# Nanobody design against an AsnC family protein

An asparagine projects from a helix of the target, an AsnC family protein from Pelagimonas varians, next to a methionine and an exposed strand edge. The starting nanobody pairs its CDR3 backbone with that edge and surrounds the asparagine, while CDR1 and CDR2 meet an acidic loop.

Target: MTCLFVQIQCRPGTTYKVADEIALREFHSELYSTSGQYELLMKLYVPEDEDVGKYINAKLMDIDGIERTFTTLTFKAF

Starting nanobody: QVQLQESGGGLVAAGGSLRLSCAASGNFYRVVKWGWYRQAPGKERELVASINSGGTTKYADSVKGRFTISRDNAKNTVYLAMASLKPEDTAVYYCAARVQLSDPNSYDEVKYKEYWGQGTQVTVSS

Folding the sequences together gives this model.
Amino acid sequence: MTCLFVQIQCRPGTTYKVADEIALREFHSELYSTSGQYELLMKLYVPEDEDVGKYINAKLMDIDGIERTFTTLTFKAF
Amino acid sequence: QVQLQESGGGLVAAGGSLRLSCAASGNFYRVVKWGWYRQAPGKERELVASINSGGTTKYADSVKGRFTISRDNAKNTVYLAMASLKPEDTAVYYCAARVQLSDPNSYDEVKYKEYWGQGTQVTVSS
Repeated sequence: MTCLFVQIQCRPGTTYKVADEIALREFHSELYSTSGQYELLMKLYVPEDEDVGKYINAKLMDIDGIERTFTTLTFKAF
Repeated sequence: QVQLQESGGGLVAAGGSLRLSCAASGNFYRVVKWGWYRQAPGKERELVASINSGGTTKYADSVKGRFTISRDNAKNTVYLAMASLKPEDTAVYYCAARVQLSDPNSYDEVKYKEYWGQGTQVTVSS
């Protein structure tokens, strides 16, 4: 399992709706609202044999309100 | 830079049928979700039907069993087959699309945006 972080930018007024939808789908390990350019930060684990971009997109693309995502890979936990 | 063009509206007698089409053109990776909405004079715009990338459909209760949404991904086109039309179905029908603008193979950034057509009039006479 590869640990990933996804920053999620939401259309104004939709952040809680997007967060609720992610929570209902239960594919994430942690979800936070954040300051800055993005409204949400999601931590999740992806099977190592999966295409990361396609995996994340399949989980998020049907959630109305998401305008942009940015995915950060991790290599090592300290 | 994405445009949606509806077609297929018009005047039809009650009990008749129409088929609406909406095509997306421009610079984008794919349409992830299509919706048909309608707005009658003096009423709020309402969802009529939607279809997501996996083919899952949703219908307003007032049109279940009479309307069928379908999509042709190769043509970037959505359809609404309307049967057993009633005067109450008279409205301007709008196509909406949630579009993925960026290639998911570049895992770092993905962009989405919603687009609307200009609408097509459907009039059902008694």

All structures are computed, and every effect on binding is judged from a predicted interface rather than measured. Numbering is sequential along each chain, not by an antibody scheme. Substitutions are always in the nanobody, and each mutant is compared with the template, the best design so far.

## 1. N52Q, Y107I, D108E

The predicted verdict on N52Q, Y107I and D108E is neutral for binding. Gln52 still rests against target Asp62, and Glu108 keeps the contacts with target Phe70 and Thr71. Ile107 only grazes target Thr71 and Leu73, which the tyrosine engages. The template stays.

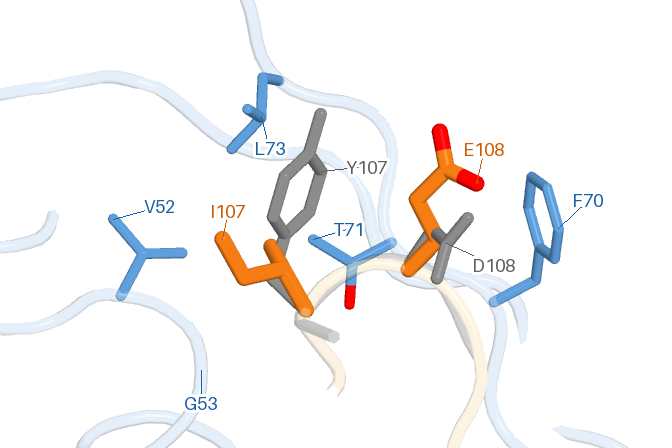
Y107I and D108E near target Phe70, Thr71 and Leu73, with old side chains gray, new ones orange and target residues blue. The close-ups each come from a single predicted structure, whose polar contacts are dashed; the discussion ignores those that don't recur across predictions.

## 2. K33R, N52D

Incorporating K33R and N52D is expected to leave affinity about the same, and neither is kept. Arg33 preserves the salt bridge to target Asp64. Asp52 replaces packing on target Asp62 with a nearby like charge, apparently tolerated in this pairing.

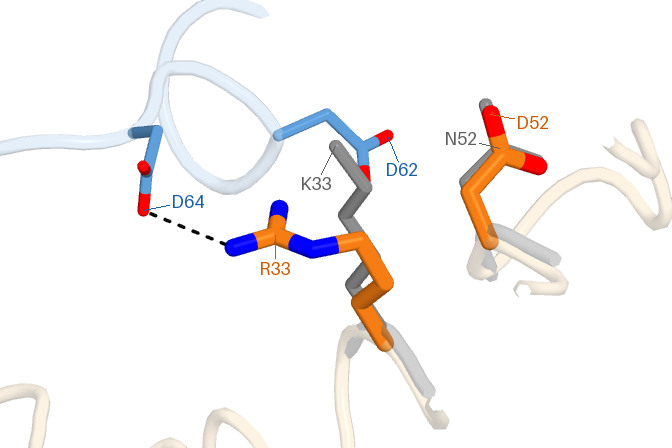
K33R and N52D near target Asp62 and Asp64.

## 3. E109Q, K111L, Y112V

With E109Q, K111L and Y112V, modelled binding moves downward. Gln109 loses the salt bridge to target Arg68, which Leu111 hardly reaches. Val112 keeps the backbone pairing but gives up the tyrosine's contacts with target Asn57, Met61 and Ile66. Any of these losses could contribute.

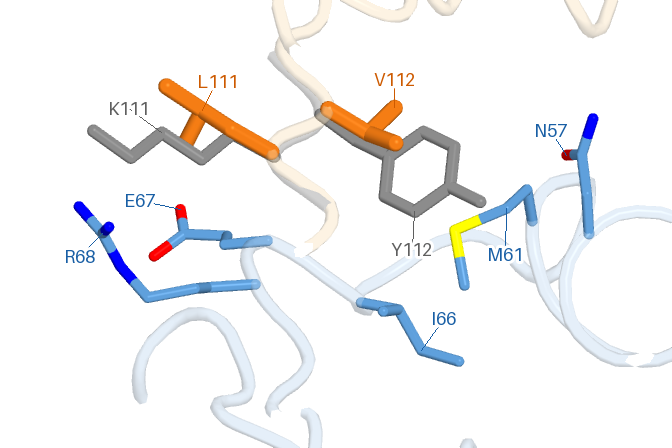
Y112V and K111L near target Asn57, Met61, Ile66 and Arg68.

## 4. R98G

Here R98G is examined, and predicted binding is greatly diminished. Arg98 donates hydrogen bonds to the backbone of target Met61, Ile63 and Ile66. Glycine has no side chain to do this, and no reliable pose emerges, suggesting that the arginine is an anchor.

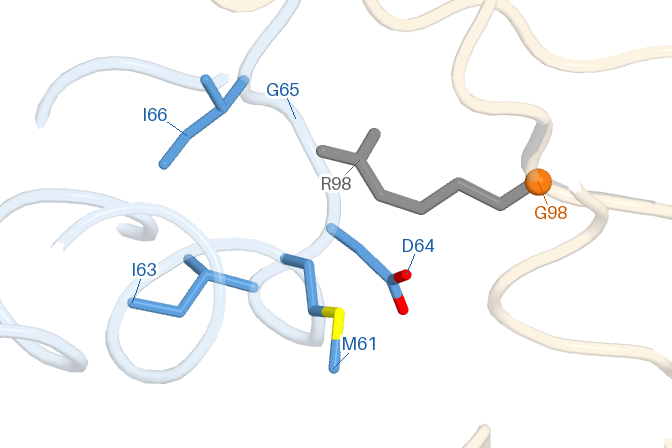
R98G laid onto the template's pose, near target Met61, Ile63 and Ile66.

## 5. Q100H, P104N

Q100H with P104N is computed to be strongly destabilizing for binding. In the template, Gln100 hydrogen-bonds to target Asn57 and Pro104 lies against it. The mutant cannot be placed confidently, and the two effects cannot be separated.

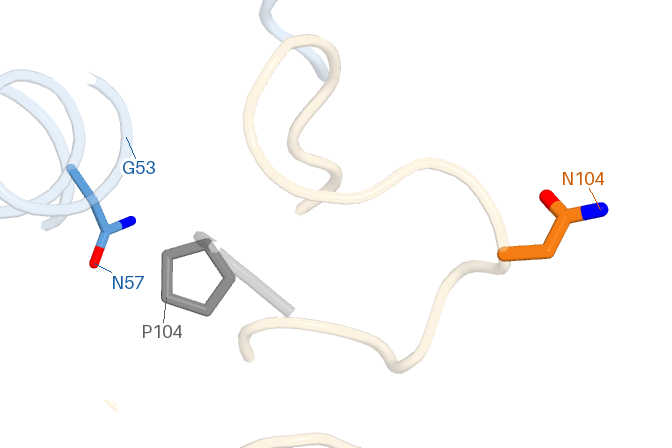
P104N laid onto the template's pose, near target Gly53 and Asn57.

## 6. Y112G

Incorporating Y112G is predicted to reduce affinity sharply. It removes a ring that covers target Met61, Ile66 and Glu67 and a hydroxyl that bonds to target Asn57, leaving no dependable pose. Glycine's flexibility may also loosen the strand pairing.

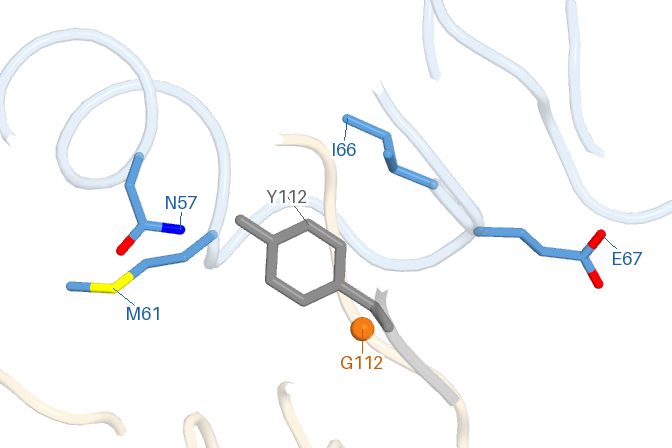
Y112G laid onto the template's pose, near target Asn57, Met61, Ile66 and Glu67.

## 7. P104V, Y112D

For P104V and Y112D, the computed direction of binding is steeply downward, with no convincing pose. Asp112 would put a charge where the ring meets hydrophobic target Met61 and Ile66. Replacing Pro104 beside target Asn57 may add to the cost.

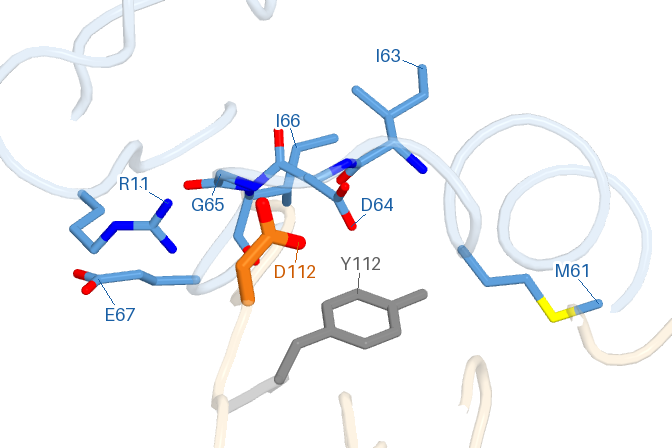
Y112D laid onto the template's pose, near target Met61, Ile66 and Glu67.

## 8. G54R, D108E

Here G54R and D108E are examined, and predicted binding is enhanced. Where glycine makes no steady contact, the nanobody's Arg54 forms a salt bridge with target Asp62, despite nearing target Arg25. Glu108 contacts target Phe70 and Thr71 as aspartate does. The new bridge is a plausible explanation, but neither substitution is tested alone. Both enter the template.

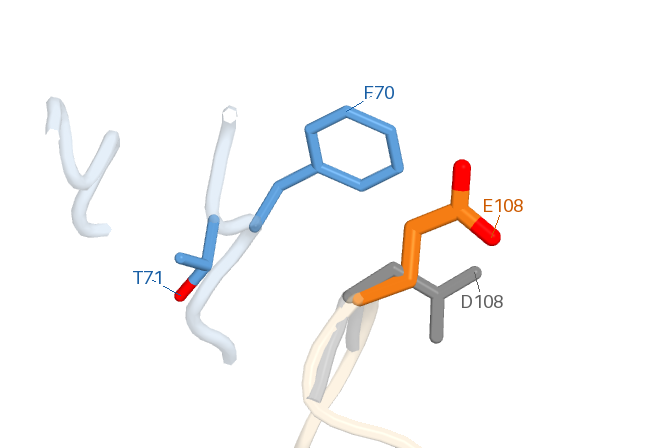
D108E near target Phe70 and Thr71.

## 9. P104T

P104T is modelled as neutral for binding and is not kept. Thr104 retains proline's contact with target Asn57 and also touches target Gly53 and Lys54, so the proline ring itself seems dispensable.

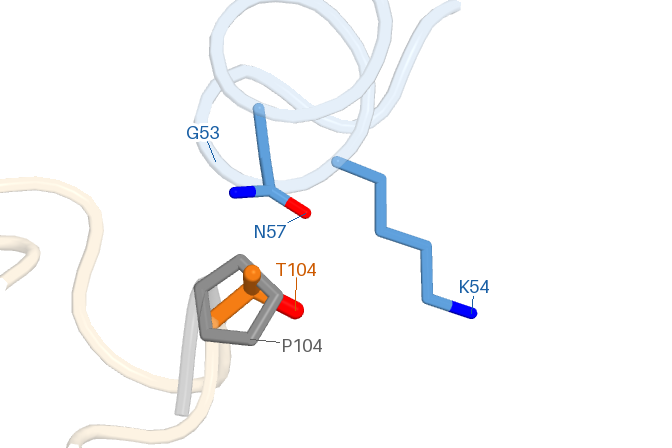
P104T near target Gly53, Lys54 and Asn57.

## 10. S106D, K111R, Y112F

Incorporating S106D, K111R and Y112F is expected to boost affinity, and all three are carried forward. Phe112 gives up the hydrogen bond to target Asn57 but stays against target Met61 and Ile66. Arg111 sits near the like charge of target Arg68, and position 106 still has no steady partner. Arg98 regains a bond to the target Met61 backbone, lost in mutant 8, but the contacts do not clearly explain the gain.

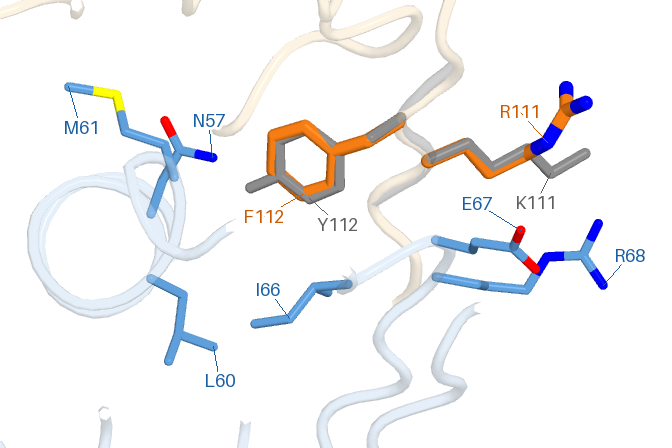
Y112F and K111R near target Asn57, Met61, Ile66 and Arg68.

## 11. P104E, V110P

P104E and V110P send predicted binding sharply downward, and no reliable pose remains. Val110 pairs with the backbone of target Thr69, and proline, lacking an amide hydrogen, probably disrupts that pairing. Glu104, replacing the proline against target Asn57, may also contribute.

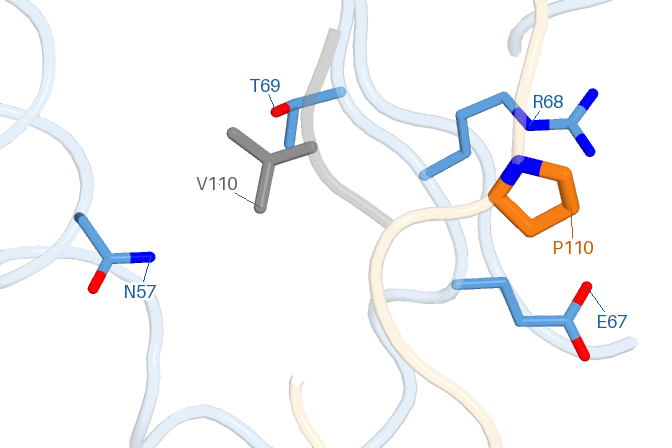
V110P laid onto the template's pose, near target Asn57, Arg68 and Thr69.

## 12. P104L

Here P104L is examined, and modelled binding is greatly diminished. Leu104 leaves target Asn57 for target Gly53, Ile56 and Thr71, while the nanobody's Val32, Arg54 and Arg98 lose contacts. Since threonine is tolerated, leucine's greater bulk may be shifting the nanobody.

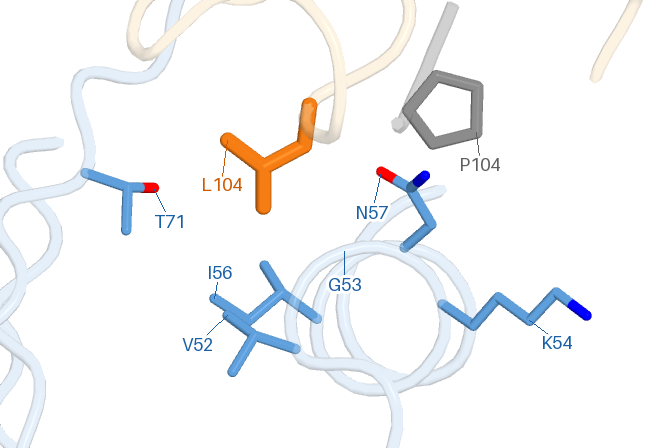
P104L near target Gly53, Ile56, Asn57 and Thr71.

## 13. R30L, S53P, Y107M

The computed verdict on R30L, S53P and Y107M is strongly destabilizing for binding. Leu30 loses the hydrogen bond to target Asn57, and Pro53 loses serine's hydrogen bonds to target Asp62. Met107 lacks the tyrosine's hold on target Val52, Thr71 and Leu73. With all three CDRs altered, no single cause stands out.

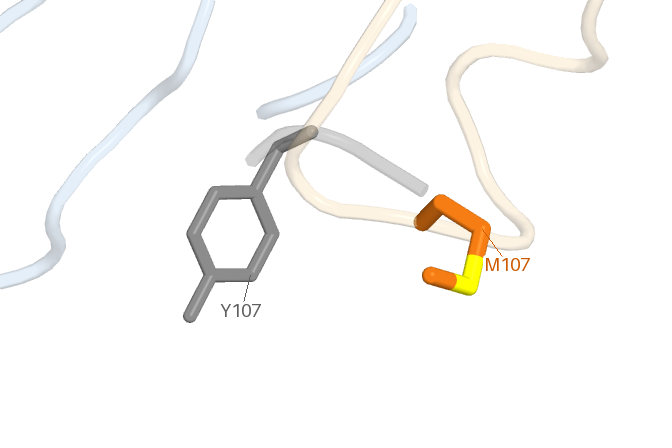
Y107M, with the template laid onto the mutant's pose.

## 14. R98L, N105I, Y107E

Incorporating R98L, N105I and Y107E is predicted to reduce affinity greatly, and the pose becomes uncertain. Leu98 cannot supply arginine's hydrogen bonds to the target backbone, and Glu107 would bring a charge to hydrophobic target Val52 and Leu73. Asn105 only brushes target Asp51 and Lys54, so it has less contact to lose.

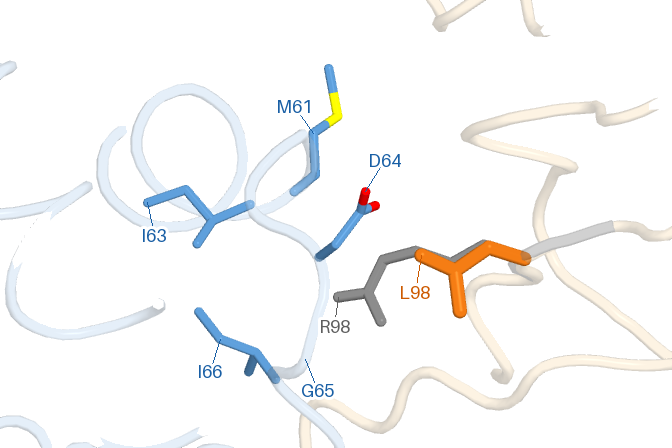
R98L laid onto the template's pose, near target Met61, Ile63 and Ile66.

## 15. R30Q, F112Y

With R30Q and F112Y, predicted binding moves in neither direction, and the template stays. Tyr112 restores the hydrogen bond to target Asn57, while Gln30 largely loses arginine's contacts with target Asn57 and Met61. Either ring appears acceptable at 112, although opposing effects could be cancelling.

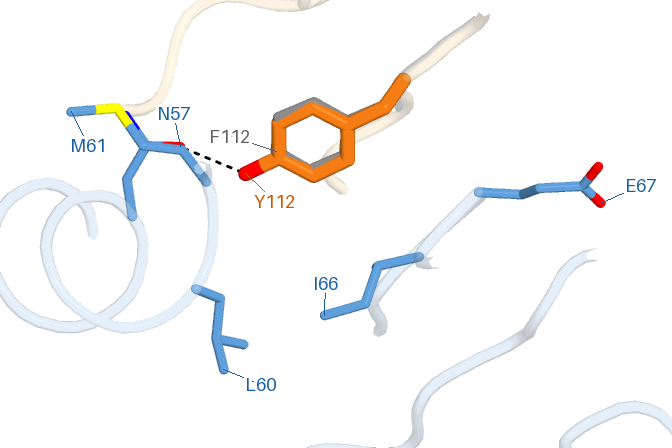
F112Y near target Asn57, Met61 and Ile66.

## 16. F112K

Here F112K is examined, and computed binding is severely diminished, with no trustworthy pose. A flexible, charged lysine is probably a poor replacement for a flat ring against target Met61 and Ile66.

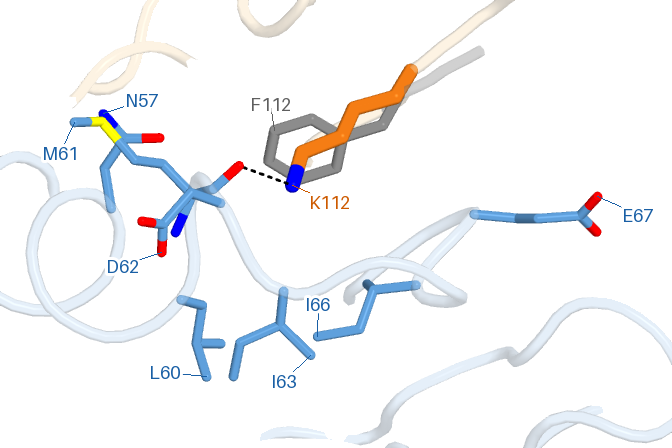
F112K near target Leu60, Met61 and Ile66.

## 17. V110E

V110E is predicted to be strongly destabilizing for binding. Glu110 keeps the backbone pairing with target Thr69 and even adds a hydrogen bond to target Asn57. The likely cost is burying a carboxylate between the target's helix and strand, which the new bond may not repay.

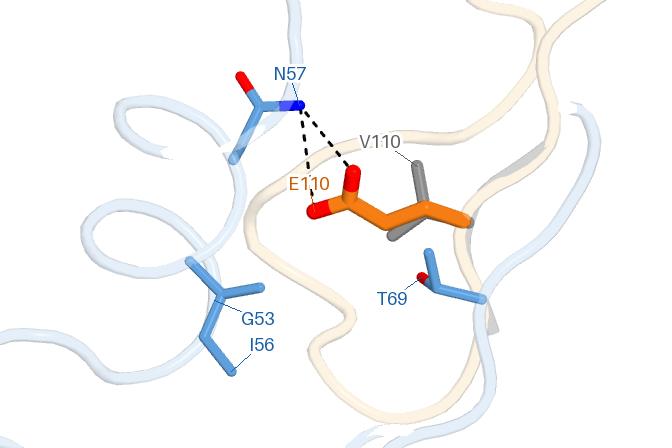
V110E near target Ile56, Asn57 and Thr69.

## 18. V110I

Incorporating V110I is expected to boost affinity, and it joins the template. Ile110 keeps valine's pairing with target Thr69 and now reaches target Ile56 and Asn57. Its extra carbon appears to fill space against the helix while preserving a branched shape suited to strands.

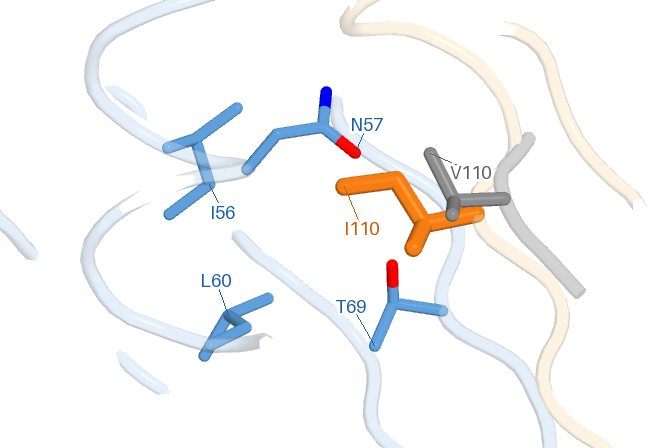
V110I near target Ile56, Asn57, Leu60 and Thr69.

## 19. Y107T

For Y107T, modelled binding moves far downward. Tyr107 lies against target Val52, Thr71 and Leu73, whereas Thr107 only skims that patch and loses the hydrogen bond to Thr71. Isoleucine is tolerated in mutant 1, among other substitutions, so threonine may be too small and polar.

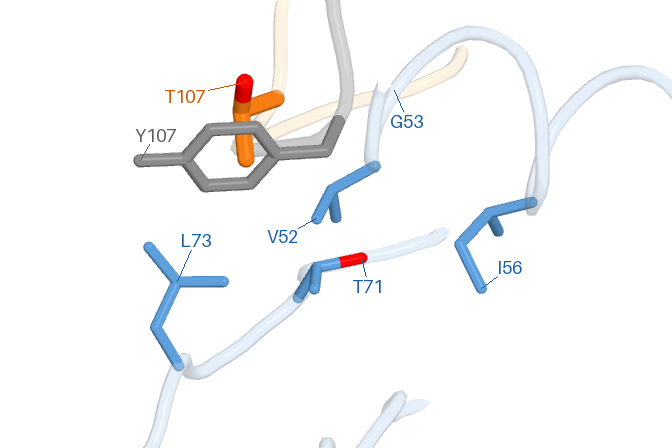
Y107T near target Val52, Thr71 and Leu73.

## What the target wants

The best design is mutant 18, predicted to bind far better than the start. It carries G54R, S106D, D108E, V110I, K111R and Y112F.

Final nanobody: QVQLQESGGGLVAAGGSLRLSCAASGNFYRVVKWGWYRQAPGKERELVASINSRGTTKYADSVKGRFTISRDNAKNTVYLAMASLKPEDTAVYYCAARVQLSDPNDYEEIRFKEYWGQGTQVTVSS

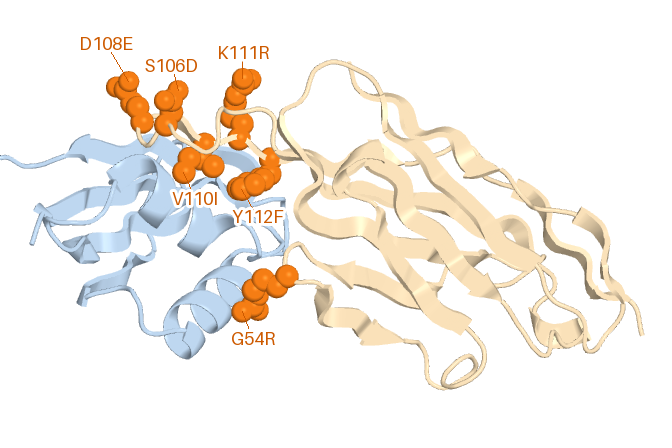
The final complex, with the target pale blue, the nanobody pale orange and substituted side chains as orange spheres.

The predictions favor a CDR3 whose backbone at 108, 110 and 112 pairs with target Thr71, Thr69 and Glu67. Around that strand they favor isoleucine at 110, an aromatic ring at 112, tyrosine at 107 and a compact residue at 104, with Arg98 bonding to the target's backbone. Basic nanobody residues at 33 and 54 complement target Asp64 and Asp62, though their individual contributions are unresolved.

They disfavor removing Arg98, small or charged residues at 112, glutamate at 110, leucine at 104, threonine at 107 and probably proline within the paired strand. Between the target's helix and strand, they favor a close hydrophobic fit over an extra hydrogen bond.